Target, quinol monooxygenase: MENVVITAVLSSKPGMEESLYKVLQKVVEPSRNEEGCMTYQLHQSLDDVGTFIFYEIWKNEEAVQSHIMSEHYKAYREQAESLIETRHVYRMKMV

Starting nanobody: DVQLQASGGGSVQAGGSLRLSCVASQNIYNFLYMGWYRQVPGSQRERVALINKKKTDYAGSVEGRFTISRDNAKNSIYLQMNNLKPEDSAVYYCRADGQRDYWGQGTQVTVSS

Structure prediction before any mutation:
């Protein structure tokens, strides 16, 4: 069994830091409740309040695919689109 | 960098069909999802259909009339648009969610009554 680790790094547009935080915070608990979600954490940079990281561990690829099609994921992407300067997503393995 | 090229737009009478294509410059099987969005001038861009490796999703206004599909060998996704209505007229954009968020240039669909 091979878990899928995802790190998403997001930077807000200037002045949108709190708005982005509120949008990102809403997606955390619904994502944690998904079957196949092992870890779903939102972190905020201490040095740049507009920089956030989702750290996610999913049981398998099917769990990731279901997460992406969930209503809470779609809502987060739609609500965040105008607030985000950059978003980078990394598929990871533990080394 | 990923480039997305959408094509297949055009003019059609209401009730007609069109098939849109989007070709990616890279392998698409590792994208989180791809999809079609549409925009009428003066409005926000609206989700039409999404596809990933396992599932599809449709906006309610197009469900049953549109079908999204993908062909990994051709690095492409498609949108088969049946029973088109004037309200489907828009610029259609291809989107890919990979390491970054990628958008195509768009292709115009015009449906006449």
């Amino acid at each position: 069994m091979e878990n899928v680790v995802i790190t998403a790094v997001l930077s807000s547009k200037p002045g949108m830091e709190e708005s982005l935080y509120k949008v990102l915070q809403k997606v955390v608990e619904p994502s944690r409740n998904e079957e196949g979600c092992m870890t779903y954490q939102l972190h905020q940079s201490l040095d740049d309040v507009g920089t956030f990281i989702f750290y996610e561990i999913w049981k398998n690829e099917e769990a990731v695919q279901s997460h992406i099609m969930s209503e809470h994921y779609k809502a987060y992407r739609e609500q965040a689109e105008s607030l985000i300067e950059t978003r980078h997503v990394y598929r990871m393995k533990m080394v | 960098d990923v480039q997305l090229q959408a094509s297949g737009g055009g003019s059609v009478q209401a009730g007609g069909s069109l098939r849109l294509s989007c070709v990616a410059s890279q392998n698409i099987y590792n994208f989180l999802y791809m999809g079609w969005y549409r925009q009428v001038p003066g409005s926000q861009r609206e989700r039409v259909a999404l596809i990933n490796k396992k599932k599809t999703d449709y906006a309610g206004s197009v469900e049953g009339r549109f079908t999204i599909s993908r062909d990994n060998a051709k690095n492409s996704i498609y949108l088969q648009m049946n029973n088109l209505k004037p309200e489907d007229s828009a610029v259609y954009y291809c989107r890919a969610d990979g390491q970054r968020d990628y958008w195509g240039q768009g292709t115009q669909v015009t449906v006449s009554s």

The site spans a helical stretch of the target, from E61 to E81, and neighboring strands carrying I6 and R87 to R91. The binder's CDR1 lies by target I68, CDR2 meets Q65 and M69, and CDR3 runs along the strand at V89. Residues are numbered sequentially along each chain, without an antibody numbering scheme. All structures and binding effects here come from computation, not from experiment.

## Trial 1: all three loops

What does L32W/N52G/Q99I do to the starting binder?

Result: It ranks higher and becomes the working design. Where binder L32 only grazed the target, W32 packs against a largely nonpolar patch including I6, V64, I68 and V89, and its backbone hydrogen-bonds to target Q65. G52 gives up asparagine's hydrogen bonds to Q65. I99 keeps the backbone bond to target V89 and packs on H88 as well as Y90. Extra nonpolar burial is a plausible cause, though the mutations share the credit.

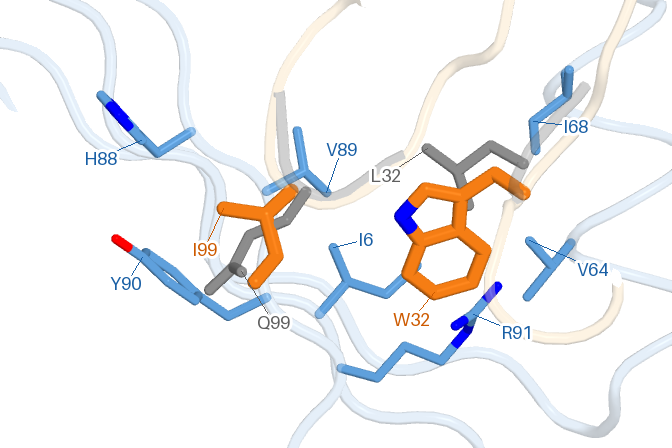
L32W and Q99I near I6, V64, I68 and H88 to R91, with old side chains gray, new ones orange and target residues blue. Only one of the repeated predictions is pictured each time, with dashes for its possible hydrogen bonds; some don't hold up in repeat predictions, and the text doesn't count them.

## Trial 2: CDR2 and CDR3

How does L50W/G52H/I99S fare?

Result: Computed binding drops sharply, and no reliable pose emerges. Binder L50 and G52 lay beside target M69, where two rings may not fit, while serine removes the side chain that packed on target H88 and Y90.

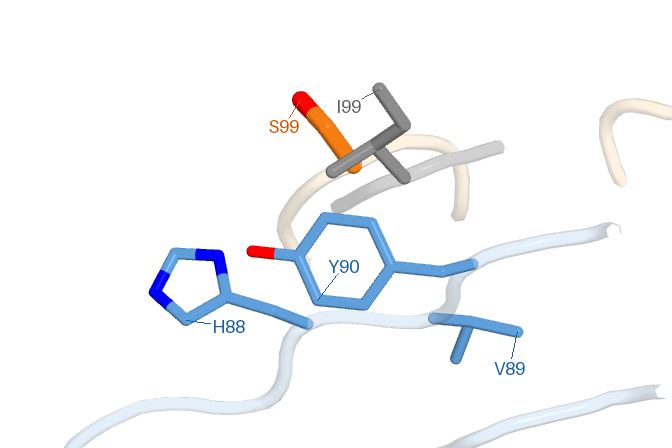
I99S beside target H88, V89 and Y90.

## Trial 3: position 99

What about I99S alone?

Result: It is expected to hurt. Serine retains the backbone bond to target V89 but loses the packing on H88 and Y90, so the side chain seems to matter too. The milder loss suggests that the CDR2 mutations contributed to trial 2's outcome.

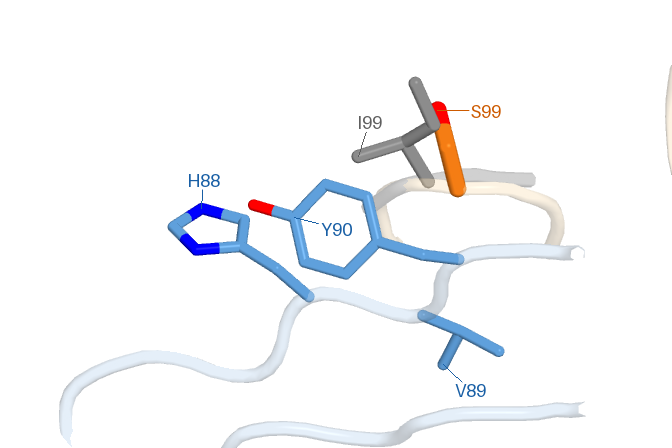
I99S with target H88, V89 and Y90.

## Trial 4: CDR1 and CDR2

What follows from N30W/Y33R/K53A?

Result: The variant ranks far lower, with no dependable pose. Binder N30 had no stable contact, but Y33 packed on target I68 and hydrogen-bonded to R77, and K53 formed a salt bridge with target E61. Losing those contacts, or bringing arginine near R77, could be responsible.

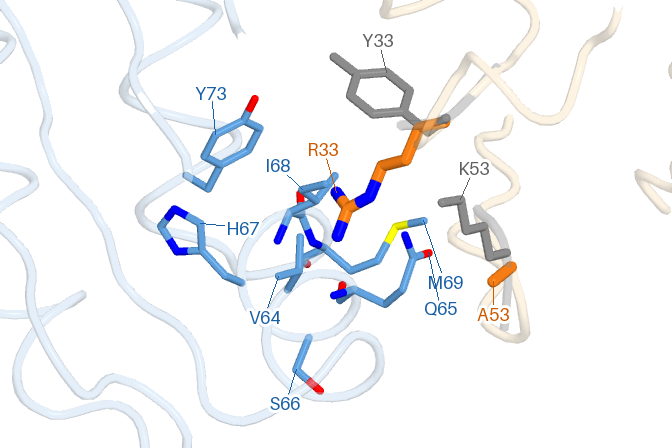
K53A and Y33R, laid onto the earlier pose, near target V64 to M69 and Y73.

## Trial 5: lysine at 99

Does I99K suit the target's strand?

Result: Computed binding goes down steeply. Lysine still bonds to the backbone of target V89 and packs on Y90, but leaves H88, while binder W32 loses its packing on target I68. A positive charge may be unwelcome on a strand bearing R87 and R91.

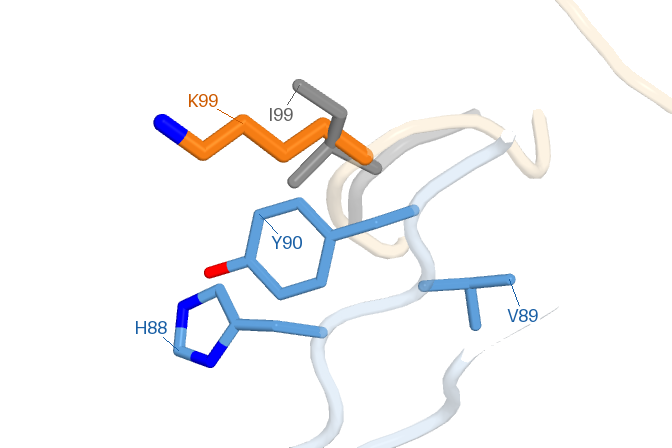
I99K next to target H88, V89 and Y90.

## Trial 6: the CDR2 turn

What happens with G52N/K54Y/K55G?

Result: The set is expected to hurt badly. Binder N52 regains a hydrogen bond to target Q65, and Y54 packs on E61 and Q65, whereas K54 touched E62. G55 loses lysine's salt bridge to target E62 and its packing on Q65, S66 and M69. Binder W32 also loses its hold on target Q65 and I68, so the disturbance apparently reaches CDR1.

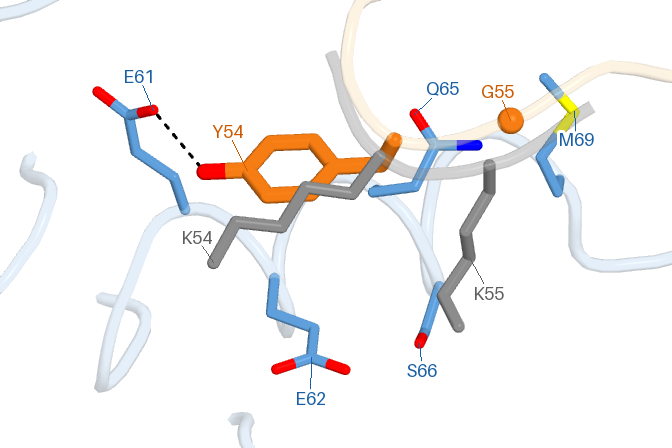
K54Y and K55G by target E61, E62, Q65, S66 and M69.

## Trial 7: changing charges

How does Y29R/D57Y/R95Q compare?

Result: It ranks lower. Binder position 29 makes no lasting contact either way, and R95Q removes a positive charge near target R77. D57Y trades a salt bridge with target K74 for packing on M69. That trade may be costly, as may binder W32's lost contacts with target Q65 and V89, despite new hydrogen bonds from binder R47 and K54.

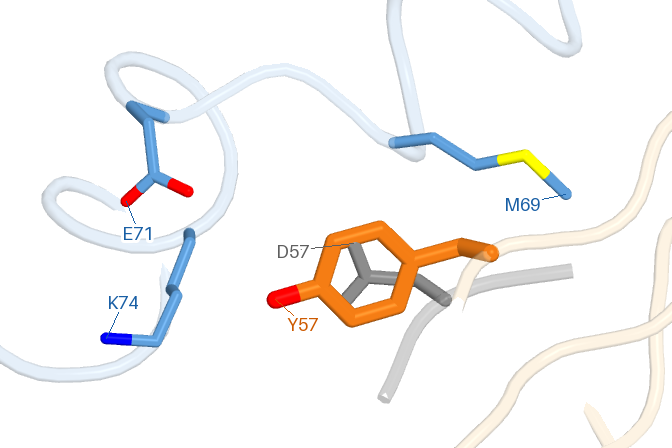
D57Y among target M69, E71 and K74.

## Trial 8: position 33

What is the effect of Y33P in CDR1?

Result: Computed binding falls a long way, and the pose becomes uncertain. Proline cannot reproduce tyrosine's packing on target I68 or its hydrogen bond to R77. It also constrains the backbone beside binder W32, so the cost could involve both contacts and shape.

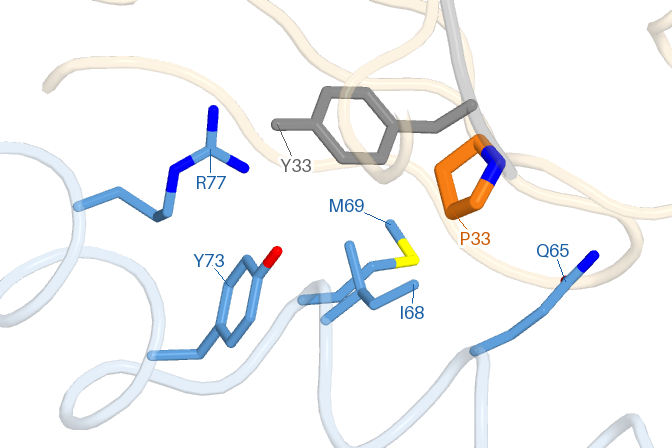
Y33P with target Q65, I68, M69, Y73 and R77.

## Trial 9: position 54

What does K54Y do by itself?

Result: Computed binding goes up, and this becomes the working design. Lysine packed only on target E62, while tyrosine lies across E61, E62 and Q65. A broad ring seems to cover this polar helix face well, even though binder K53 loses some packing on E61. Trial 6's loss therefore probably came from its other mutations or their combination.

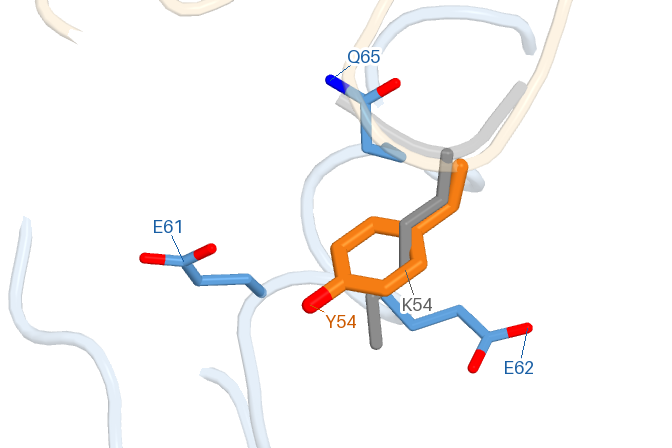
K54Y against target E61, E62 and Q65.

## Trial 10: position 97

How is the conservative CDR3 mutation D97E received?

Result: It is expected to hurt. Both acids form salt bridges with target R77 and R87, so the contacts offer no explanation. Glutamate's extra length and flexibility might fit less comfortably.

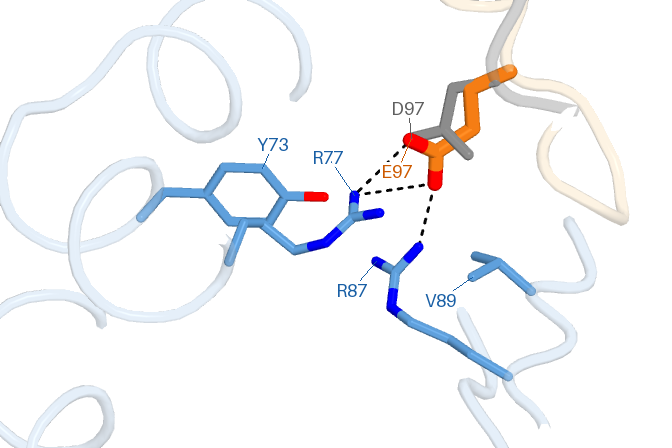
D97E near target Y73, R77, R87 and V89.

## Trial 11: position 55

What changes with K55A?

Result: The ranking is about the same, and K55 stays. Alanine gives up packing on target Q65, S66 and M69, but the backbones of binder residues 54 and 55 now hydrogen-bond to Q65, perhaps compensating. The lysine appears dispensable here.

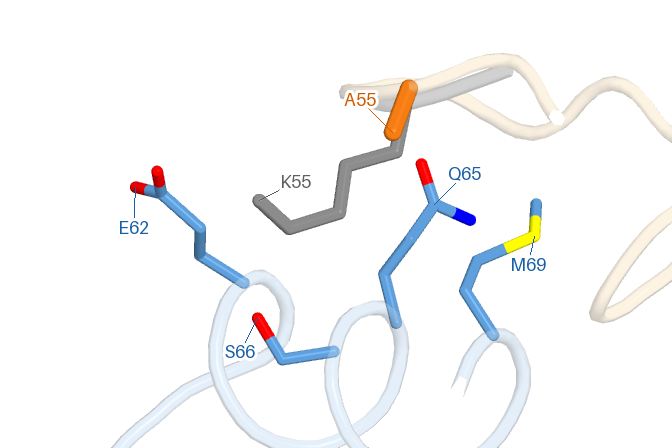
K55A beside target E62, Q65, S66 and M69.

## Trial 12: leucine at 99

Does I99L make a difference?

Result: Computed binding holds roughly steady, and I99 is kept. Leucine makes the same backbone bond to target V89 and the same packing on H88 and Y90. Together with serine and lysine, this points to a preference for nonpolar bulk, with some freedom in branching.

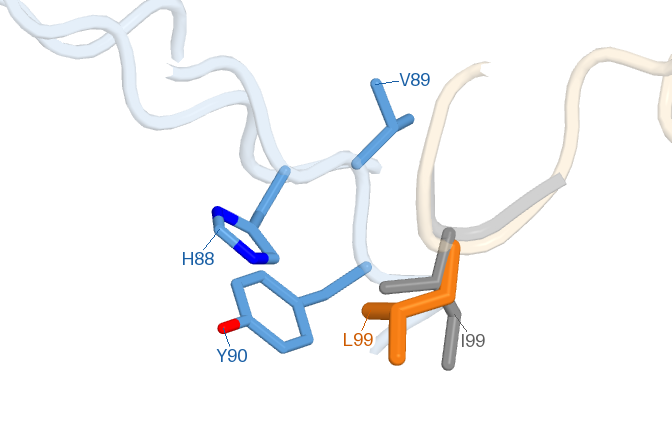
I99L alongside target H88, V89 and Y90.

## Trial 13: position 51

What comes of I51V in CDR2?

Result: It is expected to change little and is not adopted. Either residue merely brushes target M69, so removing a methyl group leaves the interface much as it was.

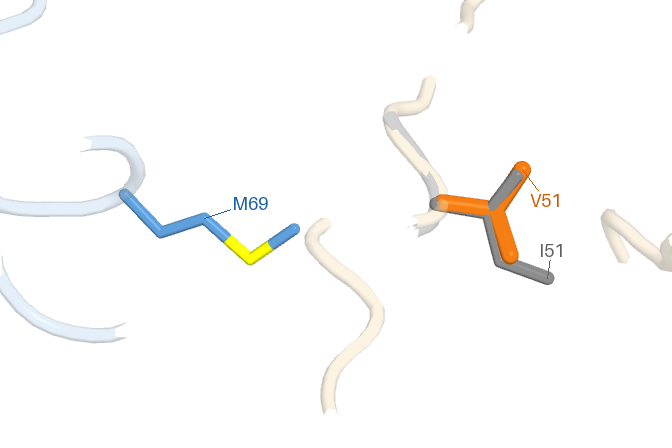
I51V near target M69.

## Trial 14: along CDR2

Where does Y54S/T56P/D57T lead?

Result: The design ranks much lower, and its pose shifts. Binder S54 loses the ring's packing on target E61, E62 and Q65, while P56, like threonine, hardly makes contact. T57 gains a hydrogen bond to target Q65 but loses the salt bridge to K74. Binder W32 leaves target I6 and V64 for Y90, suggesting that CDR2 helps keep CDR1 seated.

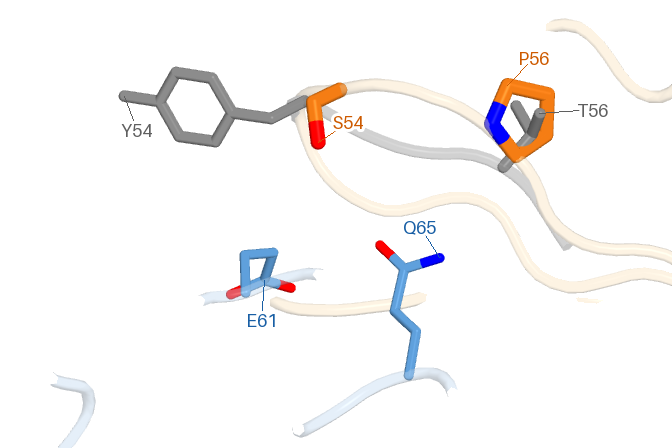
Y54S and T56P near target E61 and Q65, with the old binder laid onto the new pose.

## Trial 15: position 52

How does the interface respond to G52R?

Result: Computed binding goes far down, with no convincing pose. Glycine sat lightly against target Q65 and M69. Asparagine was accommodated here, but a long, charged arginine probably crowds the helix or distorts the loop.

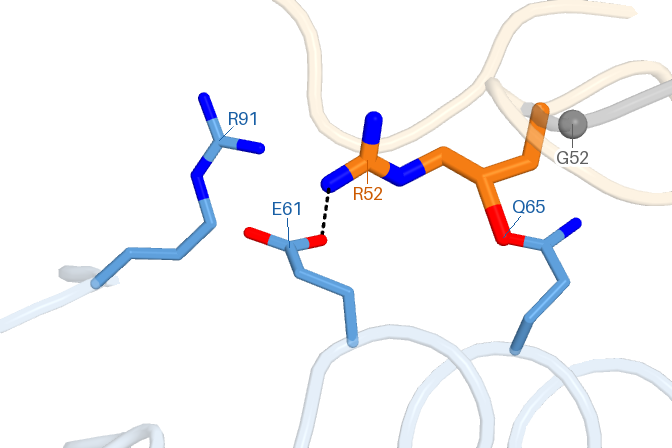
G52R with target E61, Q65 and R91.

## Trial 16: position 53

What does K53L do?

Result: It ranks lower. Binder K53 made a salt bridge with target E61 and a backbone hydrogen bond to Q65, and leucine keeps neither. This spot seems to favor a positive charge, even with target R91 nearby.

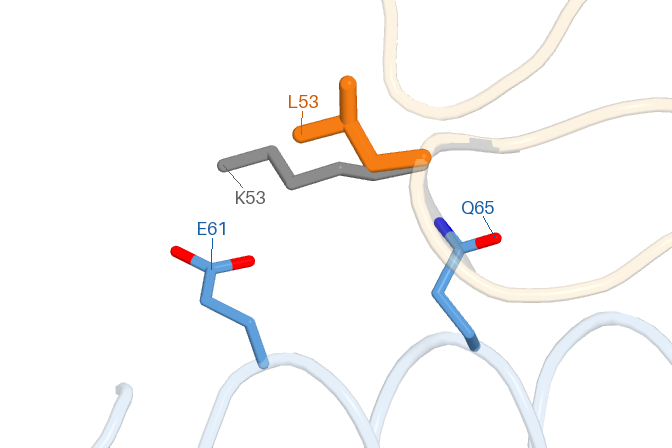
K53L beside target E61 and Q65.

## Trial 17: position 98

What is the outcome of G98W in CDR3?

Result: It is expected to help and joins the working design. Like glycine, tryptophan only skims target V89, so direct contacts do not account for the gain. It may steady the loop between binder D97 and I99, but that is conjecture.

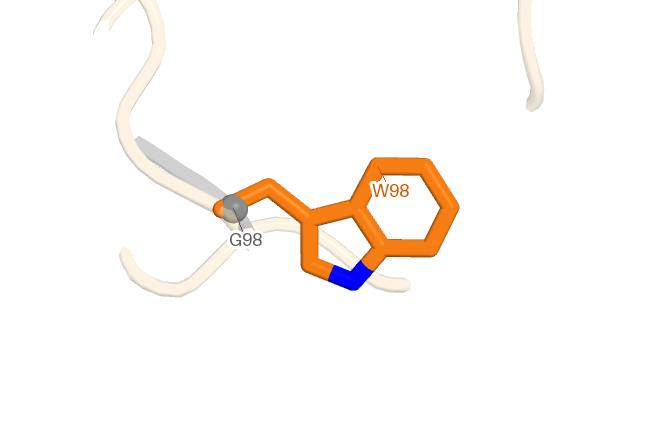
G98W, with no target residue close enough to be drawn.

## Trial 18: positions 50, 57 and 99

How does L50Y/D57N/I99V perform?

Result: It ranks far lower and yields no trustworthy pose. Tyrosine enlarges the side chain resting on target M69, asparagine removes the charge paired with K74, and valine shortens the group against Y90. Any could contribute, although trial 2 also lost its pose with a ring at binder position 50.

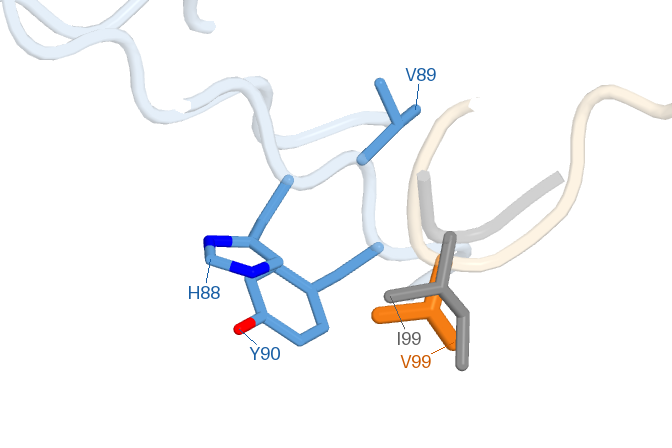
I99V by target H88, V89 and Y90.

## What this target wants

The best design comes from trial 17 and carries L32W/N52G/K54Y/G98W/Q99I. It ranks far above the start, with a confidently predicted interface.

Final sequence: DVQLQASGGGSVQAGGSLRLSCVASQNIYNFWYMGWYRQVPGSQRERVALIGKYKTDYAGSVEGRFTISRDNAKNSIYLQMNNLKPEDSAVYYCRADWIRDYWGQGTQVTVSS

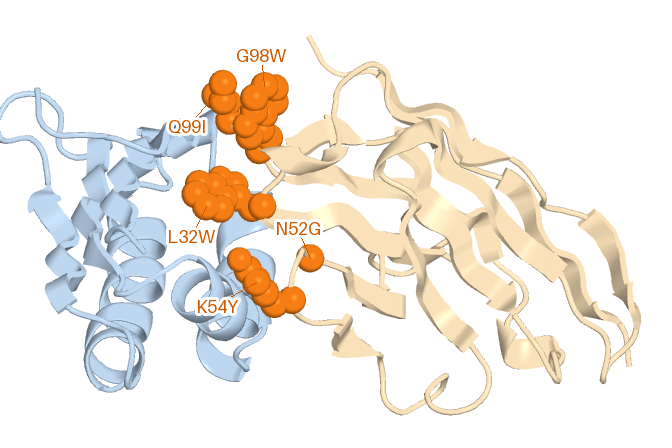
The final complex, with the target pale blue, the binder pale orange and side chains that differ from the start as orange spheres.

The predictions favor a nonpolar center. Binder W32 covers target I6, V64, I68 and V89, with Y33 on I68 and L50 on M69, although W32 and L50 were never varied alone. Binder position 99 pairs its backbone with target V89 and prefers isoleucine or leucine against Y90. Tyrosine at binder 54 suits the helix face at E61, E62 and Q65, and tryptophan at 98 is favored for reasons the contacts leave open.

Around that center, the predictions favor complementary charges: binder K53 for target E61, and D97, in preference to glutamate, for R77 and R87. Binder D57 pairs with target K74, though its contribution was not isolated, and R47 and D101 bridge to target E78 and R77 throughout the route from start to final design without being tested by mutation. Binder positions 51 and 55 tolerate valine and alanine, respectively.

The models argue against proline at binder 33, arginine at 52, leucine at 53, and serine or lysine at 99. Rings at 50 or 52 are also suspect, though that evidence comes only from combined mutations.